The target here is a 2'-5' RNA ligase from Micrococcales, possibly just one domain of it, and the binder is an 85-residue minibinder. Every structure and every outcome below comes from computation; nothing has been measured at the bench.

Target sequence: MRSYAVVALFDPLEINATISRSEWPAHVTLASNFTAASTLDRLLDLVTQAAAAAEPLNVRFGEQALFGPNHDVRVRLVDSEQAVGVHIRLADLLESLPGFAAEEPAYWREVYRPHLTLGPSVTAAEGDRETANSVAVVEILGSDAKVLALLRLRGAR

Starting binder: GPVDLFDALDRLGYDAIAVVTLEEEDEYYLRLLYRDDDDDDDDDEDGLRIRYFRMTPDEYRRVRDYDVLARVLDRGAVDYDYRDR

In silico complex, binder last:
Amino acid sequence: MRSYAVVALFDPLEINATISRSEWPAHVTLASNFTAASTLDRLLDLVTQAAAAAEPLNVRFGEQALFGPNHDVRVRLVDSEQAVGVHIRLADLLESLPGFAAEEPAYWREVYRPHLTLGPSVTAAEGDRETANSVAVVEILGSDAKVLALLRLRGAR
Amino acid sequence: GPVDLFDALDRLGYDAIAVVTLEEEDEYYLRLLYRDDDDDDDDDEDGLRIRYFRMTPDEYRRVRDYDVLARVLDRGAVDYDYRDR
Repeated sequence: MRSYAVVALFDPLEINATISRSEWPAHVTLASNFTAASTLDRLLDLVTQAAAAAEPLNVRFGEQALFGPNHDVRVRLVDSEQAVGVHIRLADLLESLPGFAAEEPAYWREVYRPHLTLGPSVTAAEGDRETANSVAVVEILGSDAKVLALLRLRGAR
Repeated sequence: GPVDLFDALDRLGYDAIAVVTLEEEDEYYLRLLYRDDDDDDDDDEDGLRIRYFRMTPDEYRRVRDYDVLARVLDRGAVDYDYRDR
């Protein structure tokens, strides 16, 4: 059973790259780690349906919070109705996949809270605004992620 | 910004929205979703087209290289068979 995530990016990732999770660039997760028994082609049709016509995601960085099972992962909350909307559309579509399971129900649907994980190379001040122009679908491979697909967000043209 | 895949596709004449690499056993494909503004095809809808391009294993590993991407696209699209049918 393969595991995936869908993330919005402020700087694009490279297709086919494998990235350590400790080296991820700034991102906002749109669909937390989930498993499914579907082909990548079908998965990508659903992600495209949820996201490809979306406008670039305008985000405002809010207050800090502590996430994770031990409440020790520093995050910046993200205010973006667009991100919530894309997440719900992804959830609606992805839950139709054979063998679908969200690995972290605490980050799925009504309890989804868009956020940016802070780190040595990832900072954001409260009140800052940024635009995410790119979405990636990644396969989760232990502590690494492989970039399987890239979408650019330009809205309906 | 850095040279990226979408910039390369723009240079090669593809107004791409989504790019996927597919690895299925010994077969490798590049899948593009792109806008094709051909007037004959565009009066109906969005003008969106999905095409698949065969890659060798070496091209799959190097598809980020402009010369490799250009070669893959120049060979032309192929038929692609969905596996979960």

The starting design lays its first strand along a target strand. Backbone hydrogen bonds pair binder I17, V19 and T21 with target R152, L150 and L148. Beside that strand, binder F6 on helix 1 covers target L150, L151 and R152, while binder L5 rests against target I15. Charge frames the contact: binder D10 and D15 form salt bridges with target R152, D15 also reaches target R154, and binder R31 pairs with target D41 and D45 on a helix. On the other flank, binder Y60 hydrogen-bonds to target N16 and K146, and binder R64 pairs with target E14. This design starts as the incumbent, and each candidate is judged against the incumbent of its moment.

The first candidate is R64Y, in a binder loop beside target E14 and I15. It performs on a par with the incumbent in silico, so the incumbent stays. The arginine packs on both target residues and forms a salt bridge with E14. The tyrosine keeps only packing against E14, and two other binder tyrosines, Y52 and Y82, lose their packing on target D41. A plausible reading is that the aromatic ring's contact partly makes up for the missing charge pair.

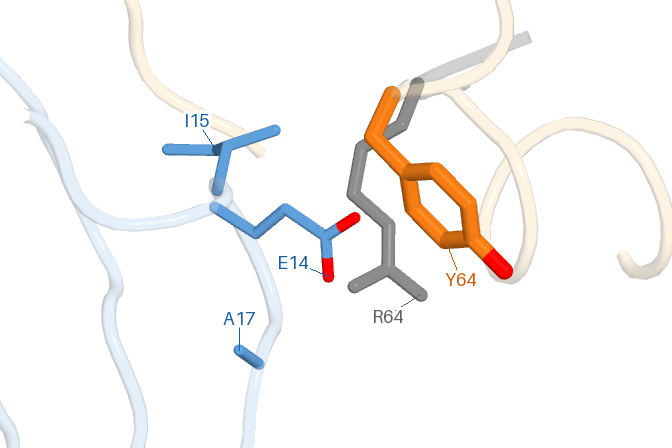
Close-up of R64Y, with the old side chain in gray, the new one in orange and target residues E14, I15 and A17 in blue. Throughout, dashed lines are the polar contacts of just the one model drawn; only those that persist from model to model count as bonds in the text.

Next come two replacements together, D15E in the loop before strand 1 and R31V on strand 2. The pair is computed to be unfavorable, and the incumbent stays. D15 had bridged target R152 and R154, and R31 had bridged target D41 and D45; neither new side chain holds a steady contact. Valine has no charge to offer the two aspartates, which probably matters. Glutamate keeps the negative charge yet still loses its partners in the model. The two effects can't be separated.

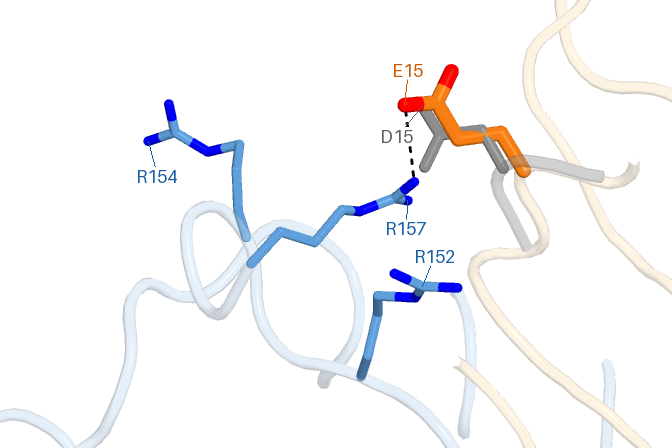
Close-up of D15E, with target residues R152, R154 and R157.

Another double candidate carries Y14F and A16K, both in the loop leading into strand 1. It underperforms in silico by a wide margin, and the incumbent stays. Y14 had only a marginal contact with target R152, and F14 has no steady one. A16 had given a backbone hydrogen bond to R152, whereas K16 makes only slight contact there. Binder D15 also loses its bridge to target R154, and V20 and Y52 lose packing on L40 and D41. Placing a positive lysine near a positive arginine may contribute, but the pair was tried only together.

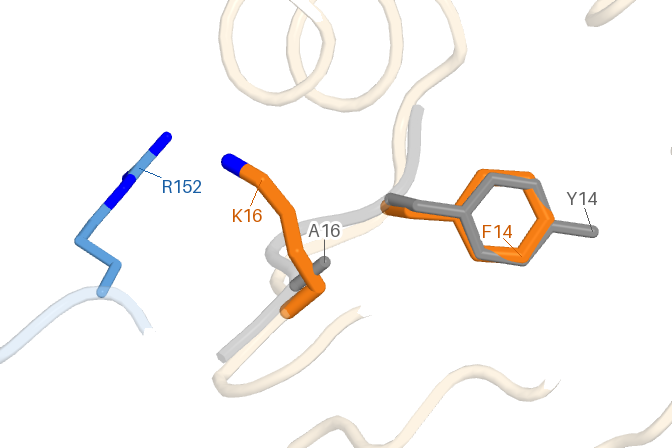
Close-up of A16K and Y14F, with target residue R152.

L5Y changes the helix 1 residue that sits against target I15. Predicted affinity is lower, so L5 remains. The contacts alone wouldn't suggest it: Y5 still packs on I15 and adds target L150, and binder D4 gains packing on target P12. Against that, V20 loses its packing on target L40 and Y52 its packing on D41. Perhaps the larger, more polar side chain fits this greasy spot less well.

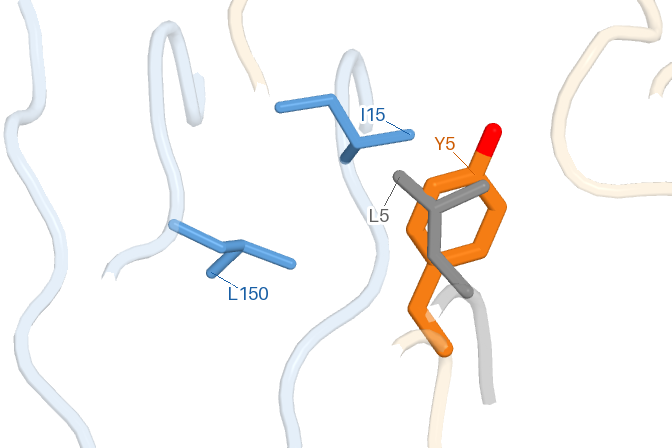
Close-up of L5Y, with target residues I15 and L150.

The next candidate pairs E23D, on strand 1, with Y80N, in a late loop. It is computed to be neutral, and the incumbent stays. Residue 23 has a marginal contact with target K146 before and after, and both versions carry a negative charge. Y80 had brushed target D41; N80 has no steady contact. Elsewhere, binder R64 gains a hydrogen bond to the backbone of target I15, while V20 loses its packing on L40. With so little contact at either position, a small effect is unsurprising.

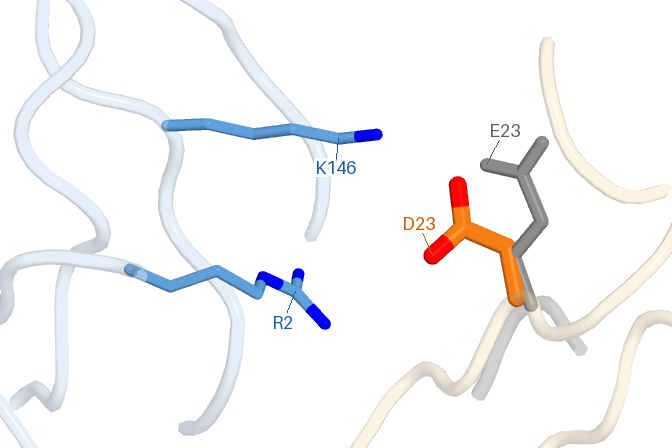
Close-up of E23D, with target residues R2 and K146.

Y82R replaces a loop tyrosine that packs on target D41. This one outperforms the incumbent in silico and becomes the new incumbent, so R82 is carried forward. The new arginine forms salt bridges with both D41 and D45, at the cost of V20's packing on target L40. The likely reason is charge: a positive side chain suits a pair of aspartates better than a neutral ring does.

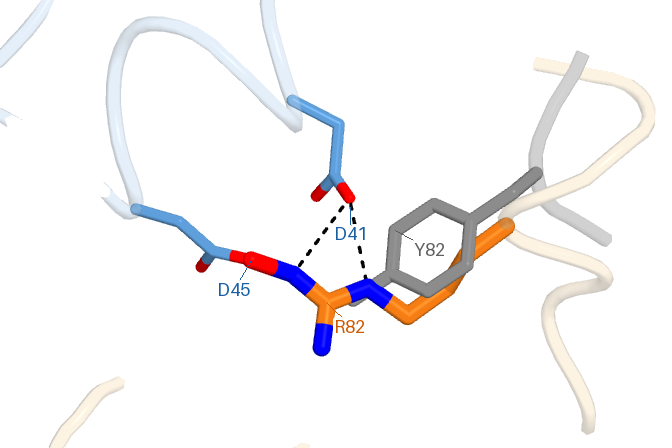
Close-up of Y82R, with target residues D41 and D45.

R85Q alters the binder's last residue, in a loop. Predicted affinity is essentially unchanged, and R85 stays. The arginine had only a fleeting contact with target T39, and the glutamine has no steady contact at all. A residue contributing so little probably has little to lose.

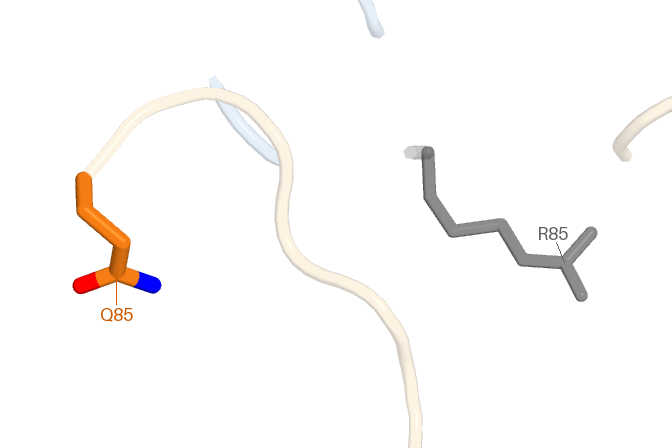
Close-up of R85Q, with the old binder laid onto the new pose and no target residue close enough to be drawn.

F6I goes to the middle of the helix 1 contact, where F6 covers target L150, L151 and R152. It is expected to hurt badly, and F6 stays. Isoleucine keeps packing on R152 but loses both leucines. The damage spreads in the model: binder D10 loses its salt bridge with R152, I17 its packing on target A52, and Y52 its packing on D41. The smaller side chain presumably can't cover the same greasy surface.

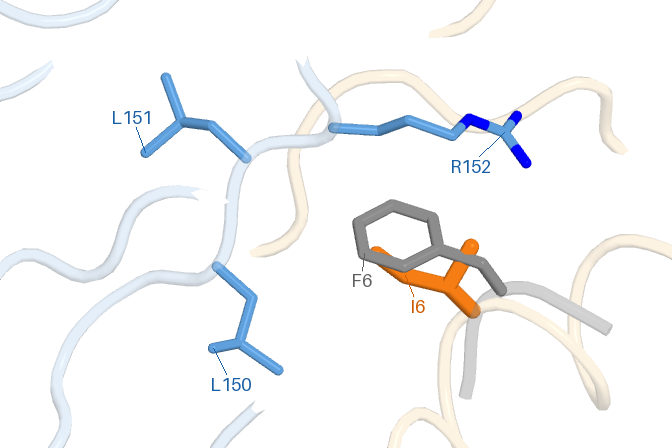
Close-up of F6I, with target residues L150, L151 and R152.

Two replacements arrive together next: L5V on helix 1 and V20A on strand 1. The pair is computed to be favorable and becomes the incumbent, carrying V5 and A20 forward alongside R82. V5 still packs on target I15. A20 keeps target A149 but gives up L44, and binder R31 now packs on L44 instead. Binder R64 also gains a hydrogen bond to the backbone of target N16. Trimming two greasy side chains may let their neighbors settle closer, but the contacts can't say which replacement deserves the credit.

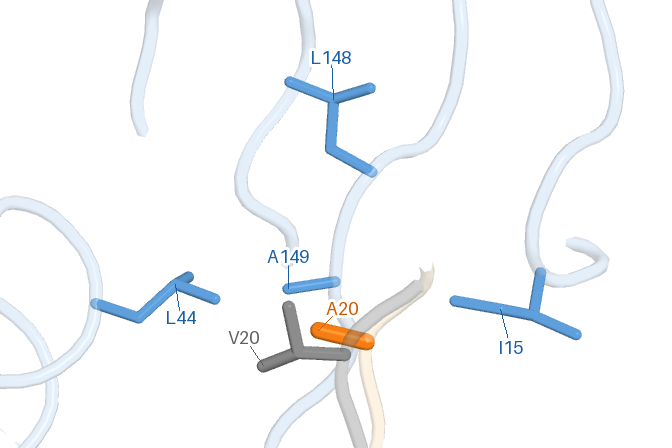
Close-up of V20A, with target residues I15, L44, L148 and A149.

L48R sits on strand 3, where L48 has no steady target contact. It comes out level with the incumbent in silico, and L48 stays. The arginine grazes target T48 and A52, while binder I17 loses its packing on A52. Neither neighbor carries a charge for the arginine to pair with, which fits the lack of gain.

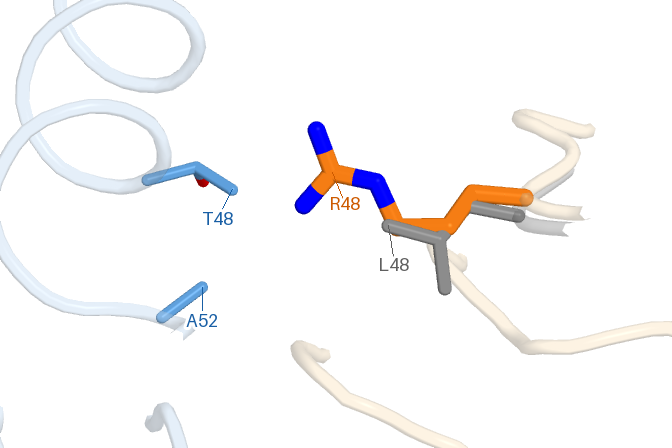
Close-up of L48R, with target residues T48 and A52.

V5I and T21V are tried as a pair, one on helix 1 and one on strand 1. Predicted affinity barely moves, and the incumbent keeps V5 and T21. I5 packs on target I15 just as V5 does. V21 loses the threonine's side-chain hydrogen bond to target N16, keeps the packing there, and adds packing on target L148. The backbone pairing with L148 survives. Greasy contact gained may offset the polar contact lost.

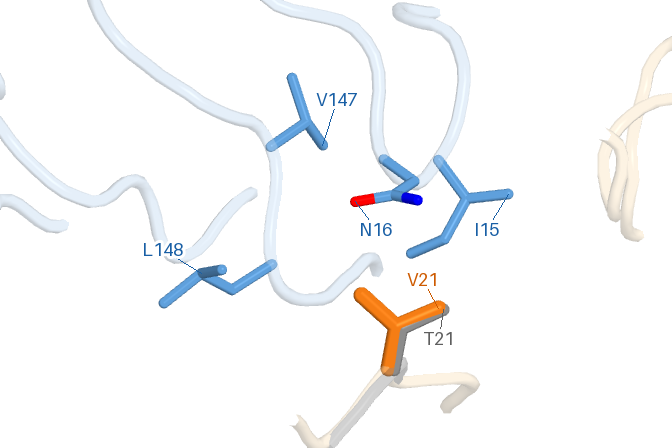
Close-up of T21V, with target residues I15, N16, V147 and L148.

D4W and R82D come together, both in loops. The pair is computed to be neutral, and the incumbent stays. W4 packs on target P12, which D4 had only grazed. D82 gives up the salt bridges with target D41 and D45, hydrogen-bonds to target T39 instead, and sits near D41 with the same negative charge. One guess is that the tryptophan's added packing covers for the lost charge pairing, but neither replacement was tested alone.

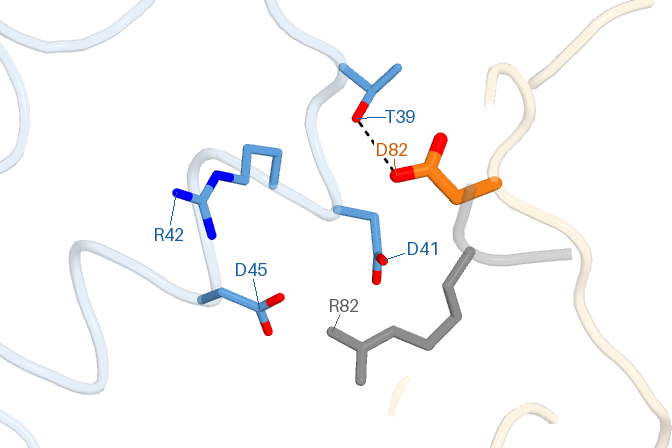
Close-up of R82D, with target residues T39, D41, R42 and D45.

R85Q returns, now on the newer incumbent. It again ranks about even, and R85 stays. Here the arginine has no steady target contact and the glutamine only grazes target T39, so there is little in the contacts to shift the result.

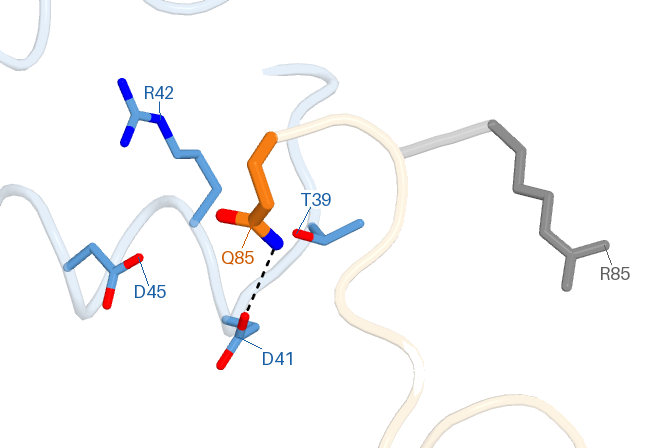
Close-up of R85Q, with the old binder laid onto the new pose and target residues T39, D41, R42 and D45.

A18E and L22V both fall on strand 1. Together they are expected neither to help nor to hurt, and the incumbent stays. E18 keeps A18's packing on target L151 and adds a hydrogen bond to target T48, but binder L33 loses its packing on T48. V22 only skims target L40, where L22 had packed, probably because it is shorter. Binder R31 also gains a hydrogen bond to the backbone of D41. Gains and losses look mixed.

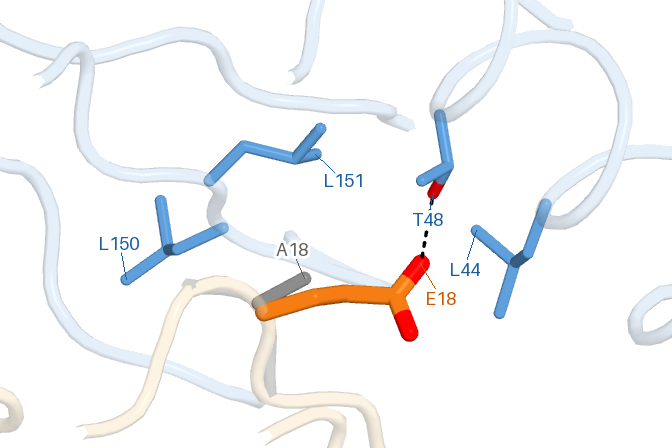
Close-up of A18E, with target residues L44, T48, L150 and L151.

T21V now appears alone. It matches the incumbent in silico, and T21 stays. The contacts change as they did in the earlier pair: the hydrogen bond to target N16 goes, packing on L148 arrives, and the backbone pairing with L148 holds. Polar and greasy side chains seem about equally acceptable here.

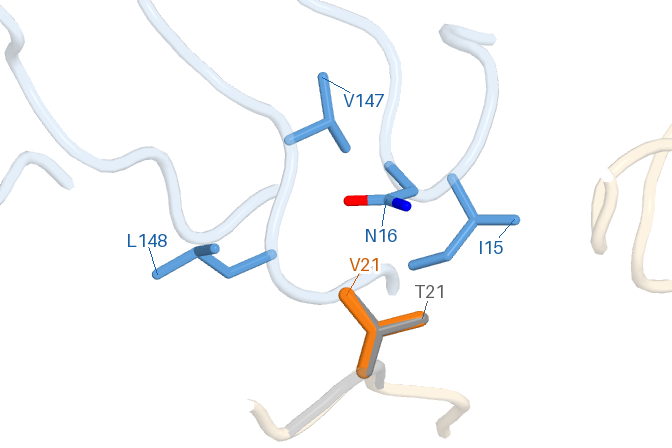
Close-up of T21V, with target residues I15, N16, V147 and L148.

R82Y puts the original tyrosine back at position 82 of the current incumbent. Predicted affinity is about the same, and R82 stays. Y82 only grazes target T39, but neighboring binder R83 takes up salt bridges with target D41 and D45. That substitution of one positive charge for another probably explains why so little is lost.

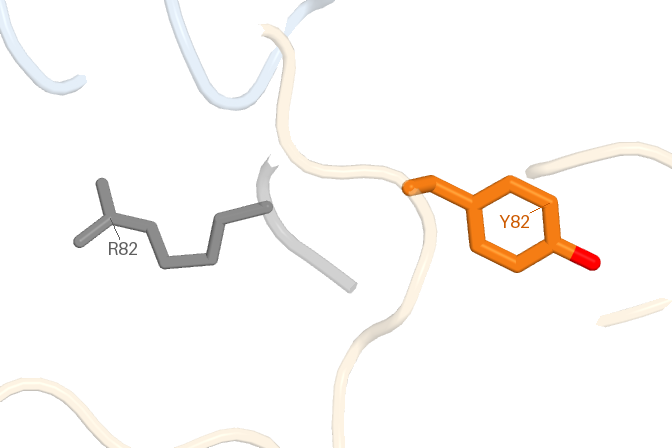
Close-up of R82Y, with the old binder laid onto the new pose and no target residue close enough to be drawn.

The best design overall is therefore the starting binder with L5V, V20A and Y82R, and it outperforms the start by a large margin in silico.

Best design: GPVDVFDALDRLGYDAIAVATLEEEDEYYLRLLYRDDDDDDDDDEDGLRIRYFRMTPDEYRRVRDYDVLARVLDRGAVDYDRRDR

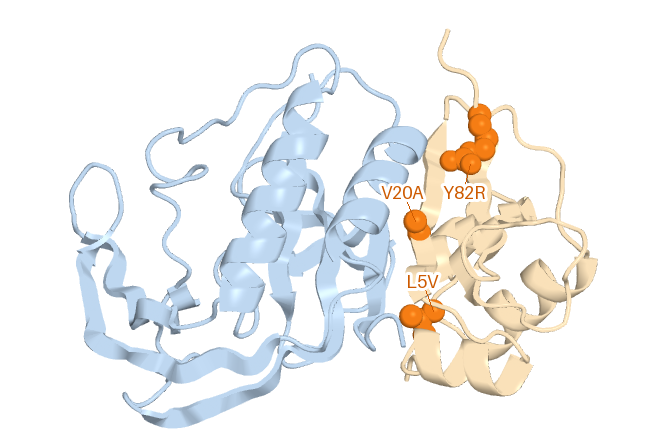
The whole final complex, with the target in pale blue, the binder in pale orange and the side chains that differ from the start as orange spheres.

What does this target want from a binder? The predictions favor a strand paired with target residues 148 to 152, with a large aromatic at position 6 over L150, L151 and R152; shrinking F6 to isoleucine is among the most harmful changes seen. Position 5, facing target I15, favors a compact greasy residue: valine arrived in a winning pair, isoleucine came out level in another, and tyrosine did worse. Alanine at position 20 is acceptable, though its own share of the gain is unknown.

Around target D41 and D45, the predictions favor positive charge. R82 helped when it first replaced tyrosine, yet later swaps there were neutral, so it looks useful rather than essential, especially when R83 can step in. R31 serves the same aspartates, and D15 serves target R152 and R154; losing both together was unfavorable, so keeping both is the cautious choice. Avoid the Y14F and A16K combination beside R152, with the blame still unassigned. Positions 21, 64 and 85 tolerated the replacements tried, which makes them reasonable places to vary for other reasons.